Engineer: What are the two sequences?

Analyst: The target is a transcriptional regulator from Bacteroidota, possibly just one domain of it: MDRHWNTEKLNKYLSRIDGAIMAGKYNLAVKLAHRCLKQYYASFIKLYDVPLEQLQPDNVRYMAITICRYLNSYFRKCGIPYSERRLMFISLVSNVIFIATMNLYDSRDDYLADKAMATYARENVGSIISYMMRYFS

The starting binder is a 117-residue nanobody: QVQLQESGGGLVEAGGSLRLSCLGSGLYSSLSDMGWFRQAPGKEREFVASISRSDGSTNYADSVKGRFTISRDNAKNTVYLQMSSLKPEDTAVYYCAGLTPSRDLVWGQGTQVTVSS

Co-folded model of the target and the binder:
Amino acid sequence: MDRHWNTEKLNKYLSRIDGAIMAGKYNLAVKLAHRCLKQYYASFIKLYDVPLEQLQPDNVRYMAITICRYLNSYFRKCGIPYSERRLMFISLVSNVIFIATMNLYDSRDDYLADKAMATYARENVGSIISYMMRYFS
Amino acid sequence: QVQLQESGGGLVEAGGSLRLSCLGSGLYSSLSDMGWFRQAPGKEREFVASISRSDGSTNYADSVKGRFTISRDNAKNTVYLQMSSLKPEDTAVYYCAGLTPSRDLVWGQGTQVTVSS
């Protein structure tokens, strides 16, 4: 049974991503970052019964859209100050990581992640999940 | 600011062993990972091994896996590379490196390892 996400679980993923970056394995780093984000989003959707559209695709892009819609409603309902632009940023960043990962799985051997993309994915996955964990333990 | 100082390099016969040390100073705790790279004459610097500061997980280049062991002593801010079953192909300048928060590498000055046949 999947456990509730906590700081220890997040740090274990981030350590794996950082190790891949240090070793110059940037494709692996991007794939790990995407896996981390997808697993967190899937766990969040299940734990908080986030409403899903009936035919919603099972990928990080649509999970982020769904979660950001839920967060907007939740913060307004609870009277919690928040930035709508930050939720837009979370959704856009999730899509960038999704697309970067799909390019790596495309059957062409020419696409390779670079250090800049790996660093981007690592920093934003850490930031997004830490932000959400501040409000959802 | 982080400073890295290597020690332990030298001349060793093929099949021998050598232990490299890397002492970190300054903002050592800012580095997420530490490790070793090497550069043989006429070749590009290549990754050898790394260890995570937080959970101790390791990575090795395929060419050294099973022969080299990376370890750490966080109390001494030191990372070690135990090299065994050395080959002439392992001859290189070995550099200690650390991964900064910006995911750039900070470098030591290097220590020469020479493996004679």
């Amino acid at each position: 049974m999947d456990r509730h996400w906590n700081t220890e679980k997040l740090n274990k993923y981030l350590s794996r991503i950082d190790g891949a970056i240090m070793a110059g394995k940037y494709n692996l780093a991007v794939k790990l970052a995407h896996r981390c984000l997808k697993q967190y989003y899937a766990s969040f959707i299940k734990l908080y019964d986030v409403p899903l559209e009936q035919l919603q695709p099972d990928n990080v892009r649509y999970m982020a859209i769904t979660i950001c819609r839920y967060l907007n409603s939740y913060f307004r309902k609870c009277g919690i100050p928040y930035s709508e632009r930050r939720l837009m940023f979370i959704s856009l960043v999730s899509n960038v990581i999704f697309i970067a990962t799909m390019n790596l799985y495309d059957s062409r051997d020419d696409y390779l992640a670079d250090k800049a993309m790996a660093t981007y994915a690592r920093e934003n996955v850490g930031s997004i999940i830490s932000y959400m964990m501040r409000y959802f333990s | 600011q982080v400073q890295l100082q290597e020690s332990g390099g030298g001349l060793v016969e093929a099949g021998g062993s050598l232990r490299l040390s890397c002492l970190g100073s300054g903002l050592y705790s800012s580095l997420s990972d530490m490790g070793w790279f090497r550069q043989a004459p006429g070749k590009e610097r290549e990754f050898v091994a790394s260890i995570s500061r937080s959970d101790g997980s390791t990575n090795y280049a395929d060419s050294v896996k099973g022969r080299f062991t990376i370890s750490r002593d966080n109390a001494k801010n030191t990372v070690y590379l135990q090299m065994s079953s050395l080959k002439p192909e392992d001859t290189a300048v070995y550099y200690c490196a650390g991964l900064t928060p910006s995911r750039d590498l900070v470098w030591g000055q290097g220590t020469q390892v020479t493996v004679s046949s």

Engineer: Where does it sit?

Analyst: On a helical surface formed by target residues 11 to 23 and 115 to 123. Nanobody positions are numbered straight along the chain, without an antibody scheme. All structures and binding effects here are computed, and none is an experimental measurement.

Engineer: With the starting design as the incumbent, what does L99Q in CDR3 do?

Analyst: Predicted affinity is far lower. The binder's L99 rests against target D18 and M22, whereas the mutant has no reliable placement on the target. A polar amide is probably a poor substitute for leucine beside that methionine.

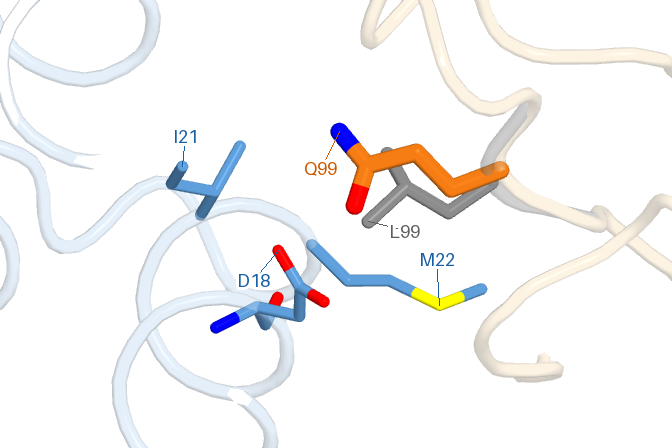
L99Q laid onto the earlier design's pose near target D18, I21 and M22, with the old side chain gray, the new one orange and target residues blue. Throughout, dashed lines are the polar contacts of just the one model drawn; only those that persist from model to model count as bonds in the text.

Engineer: What about N59D+G98A+L105V?

Analyst: That mutant is predicted to bind far worse. In the incumbent, N59 in CDR2 grazes target G19, while in CDR3, G98 grazes target M22 and L105 presses against it. With the edits, no dependable complex emerges. Added charge, crowding or shorter reach could each be responsible.

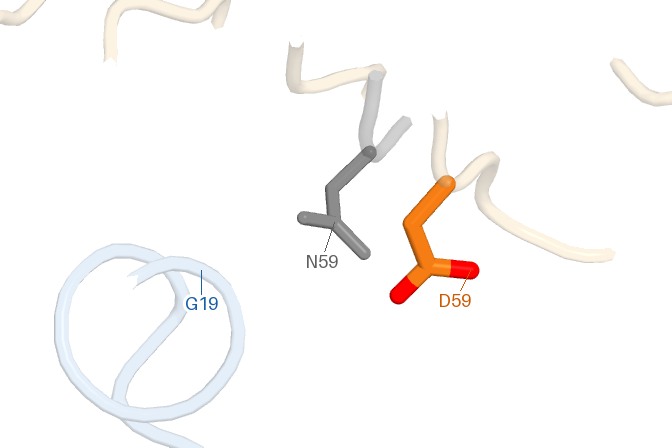
N59D beside target G19.

Engineer: And S57Y, in CDR2?

Analyst: It is expected to be a stronger binder. The serine has no lasting contact, but tyrosine reaches target R16. An aromatic ring suits arginine's long chain and flat charged tip, which plausibly explains the gain. This mutant becomes the incumbent.

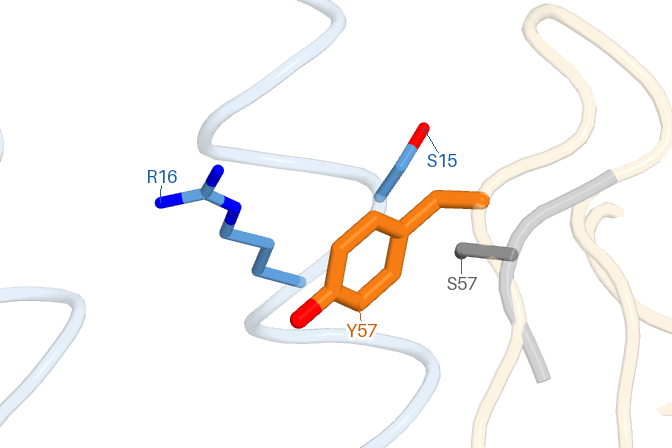
S57Y with target S15 and R16.

Engineer: How does L99V fare?

Analyst: Predicted affinity falls a long way. Leucine's contacts with target D18 and M22 give way to a complex too uncertain to interpret. Valine is hydrophobic too, but shorter and branched nearer the backbone. Taken with L99Q, this suggests the position needs leucine's shape as well as its nonpolar character.

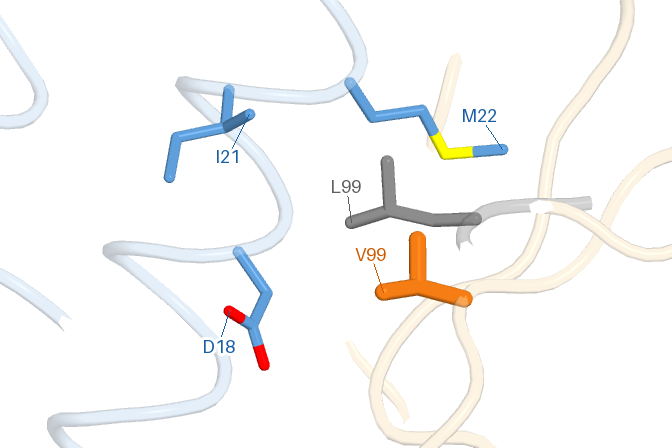
L99V near target D18, I21 and M22.

Engineer: What happens with D33N+D55W+Y57T?

Analyst: It is predicted to bind worse. In CDR1, N33 removes a negative charge near target D18 but only brushes the surface. In CDR2, W55 trades a hydrogen bond to target S15 for packing against N11, K12 and S15, and T57 gives up target R16. Elsewhere, binder N59 gains target A23 and binder R103 loses target T119. Losing the tyrosine probably contributes, though the edits are not separated.

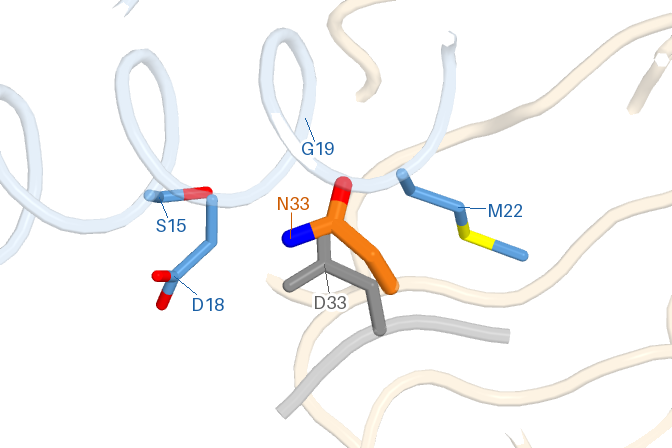
D33N among target S15, D18, G19 and M22.

Engineer: What does D33M do?

Analyst: Predicted affinity is higher. The aspartate sits against target D18, acid facing acid. Methionine removes that repulsion and spreads across target D18, G19 and M22. Binder S32 also gains a hydrogen bond to D18, although binder S50 loses its contact with M22. Charge relief and added packing probably both help. The incumbent now carries D33M+S57Y.

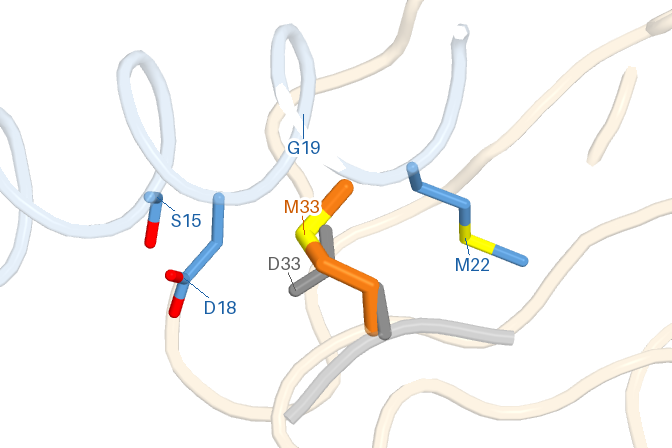
D33M with target S15, D18, G19 and M22.

Engineer: And D55N?

Analyst: Predicted affinity is about the same, so the incumbent stays. Asparagine keeps aspartate's hydrogen bond to target S15 and adds one to the backbone of target N11. The negative charge appears dispensable, and the extra bond brings no evident benefit.

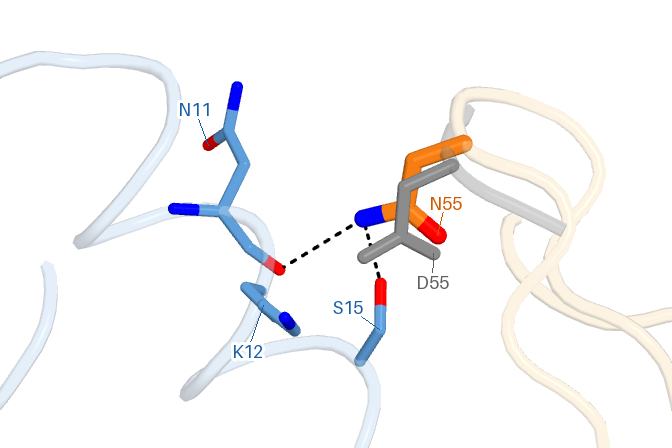
D55N beside target N11, K12 and S15.

Engineer: How about N59F?

Analyst: It is predicted to bind about as well as the incumbent and is not kept. Where asparagine only skims target G19, phenylalanine lies across R16, G19 and A20, and binder F47 and S50 pick up target M22. The contacts do not explain why this broader fit yields no gain.

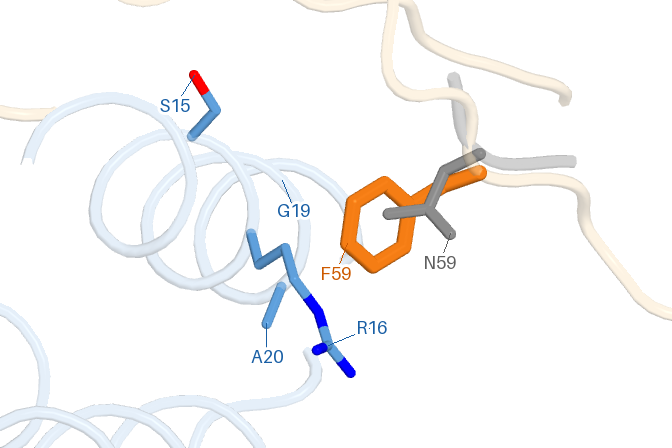
N59F with target S15, R16, G19 and A20.

Engineer: What comes of G35A+S102D+D104E?

Analyst: A weaker binder is expected. Position 35 in CDR1 stays at the fringe of target M22. In CDR3, D102 loses serine's light touch on target T119, and E104 loses aspartate's salt bridge to target K115. Binder F47 gains M22, but S32 and M33 let go of target D18, D55 loses target S15, and binder K65 approaches the like-charged target K25. The disruption is too widespread to assign to one edit.

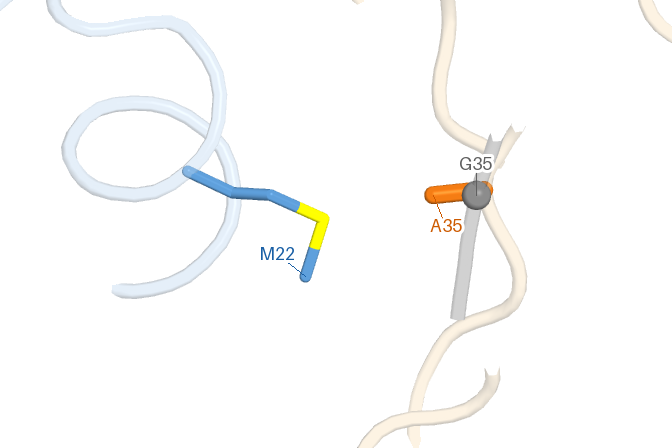
G35A beside target M22.

Engineer: What about L99F+R103E+L105Y, all in CDR3?

Analyst: Predicted affinity is much lower. The incumbent's two leucines lie against target M22, and its R103 forms salt bridges with target D18 and E123. The mutant cannot be placed with confidence. Bulkier rings may crowd the methionine, or the reversed charge may be enough.

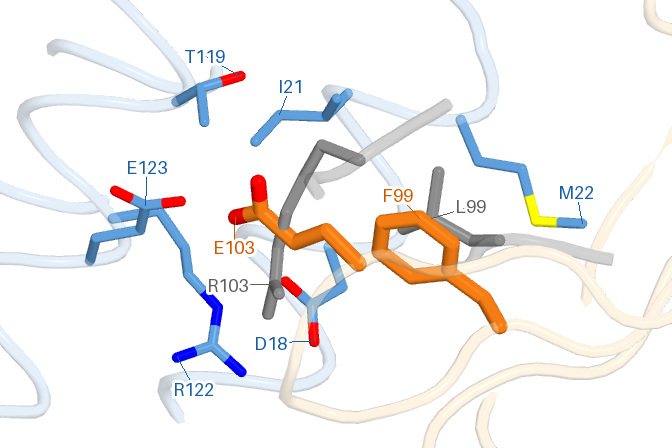
R103E and L99F with target D18, I21, M22, T119, R122 and E123.

Engineer: And R103E alone?

Analyst: This mutant is also predicted to bind far worse. Besides its salt bridges, the arginine packs against target I21, T119 and R122, and its backbone hydrogen-bonds to target K115. With glutamate, no credible binding arrangement remains, probably because an acid is repelled by target D18 and E123. Since this edit suffices, the previous mutant says little about L99F or L105Y.

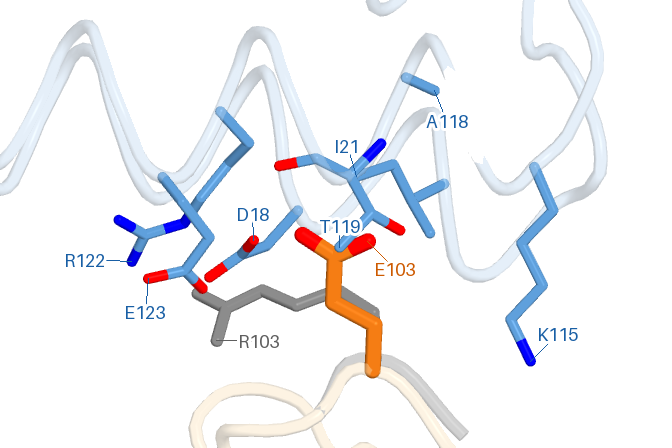
R103E laid onto the earlier design's pose among target D18, I21, K115, A118, T119, R122 and E123.

Engineer: How does D55E+N59T+R103F compare?

Analyst: Predicted affinity is essentially unchanged, and the incumbent stands. E55 packs against target N11 and S15 instead of hydrogen-bonding, binder S52 also loses its bond to S15, and T59 still only grazes target G19. F103 gives up the salt bridges but keeps the packing and backbone bond, lies against target E123, and no longer puts a positive charge near target R122. So position 103 apparently can do without a positive charge.

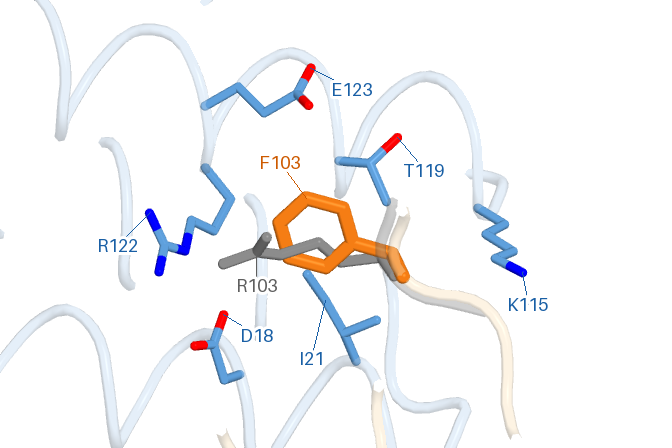
R103F with target D18, I21, K115, T119, R122 and E123.

Engineer: What does D104N do?

Analyst: It is expected to be an equally strong binder and is not carried forward. The salt bridge to target K115 becomes a hydrogen bond, and binder F47 gains target M22. A neutral polar partner of the same size seems to serve that lysine adequately.

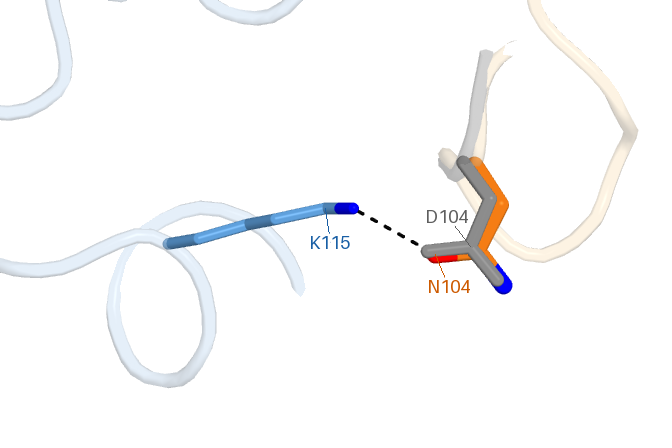
D104N beside target K115.

Engineer: And M34V+N59F+R103F?

Analyst: This mutant is predicted to bind better and becomes the incumbent. V34 in CDR1, like the methionine before it, is only marginally in contact with target M22. F59 extends from target G19 to R16, and binder S50 regains M22. F103 replaces arginine's salt bridges with a ring against target I21, T119, R122 and E123, keeping the backbone bond to K115. The rings may help by covering more surface, but N59F alone makes no difference and neither other edit is isolated, so the credit belongs to the combination.

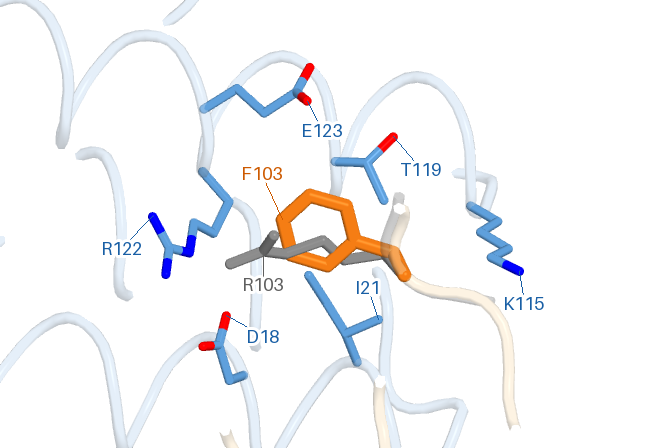
R103F among target D18, I21, K115, T119, R122 and E123.

Engineer: What about S54G+D55S+L105Q?

Analyst: Predicted affinity is lower. G54 in CDR2 loses serine's hydrogen bond to target S15, while S55 preserves aspartate's and also meets target K12. Q105 exchanges leucine's packing on target M22 for a bond to its backbone, and binder S50 loses M22. Less cover on the methionine and fewer bonds to S15 are both plausible causes.

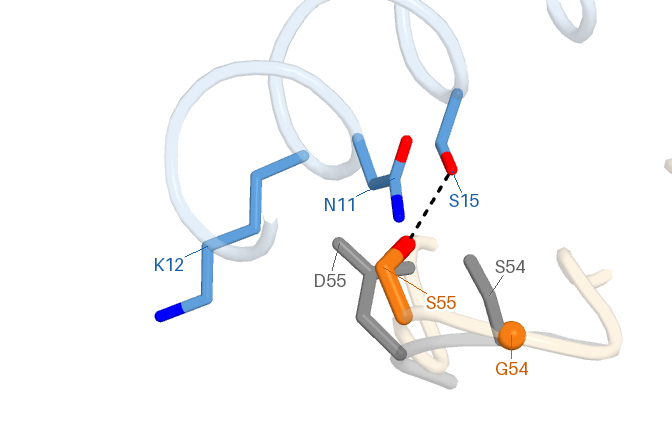
D55S and S54G near target N11, K12 and S15.

Engineer: Which design is best overall?

Analyst: The incumbent, carrying D33M+M34V+S57Y+N59F+R103F. It is predicted to bind far better than the start, with a confidently modelled interface: QVQLQESGGGLVEAGGSLRLSCLGSGLYSSLSMVGWFRQAPGKEREFVASISRSDGYTFYADSVKGRFTISRDNAKNTVYLQMSSLKPEDTAVYYCAGLTPSFDLVWGQGTQVTVSS

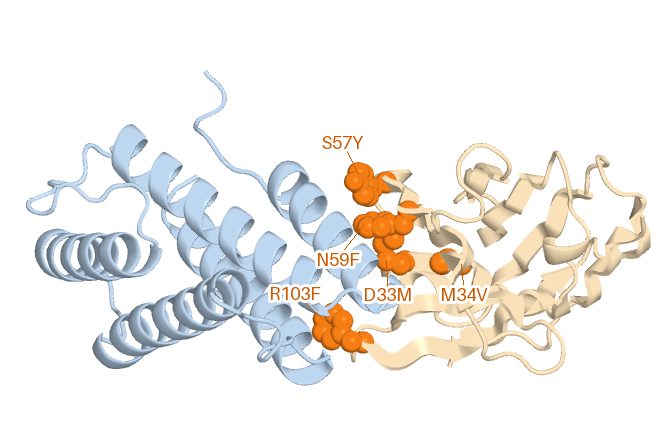
The whole final complex, with the target pale blue, the binder pale orange and side chains that differ from the start as orange spheres.

Engineer: So what does this target want from a binder?

Analyst: The predictions favor nonpolar cover around target M22, supplied by binder M33, L99 and L105 with framework F37 and F47. They favor an aromatic at binder position 57 against target R16, and accommodate another at 59. Position 103 suits a large side chain, arginine or phenylalanine, against target I21, T119 and R122.

Small polar groups complete the modelled interface: binder S52, S54 and D55 bond to target S15, S32 to target D18, and D104 to target K115. Asparagine serves about as well at 55 or 104. The predictions argue against acids at binder positions 33 and 103, near target D18, and against swapping L99 for a polar or shorter side chain.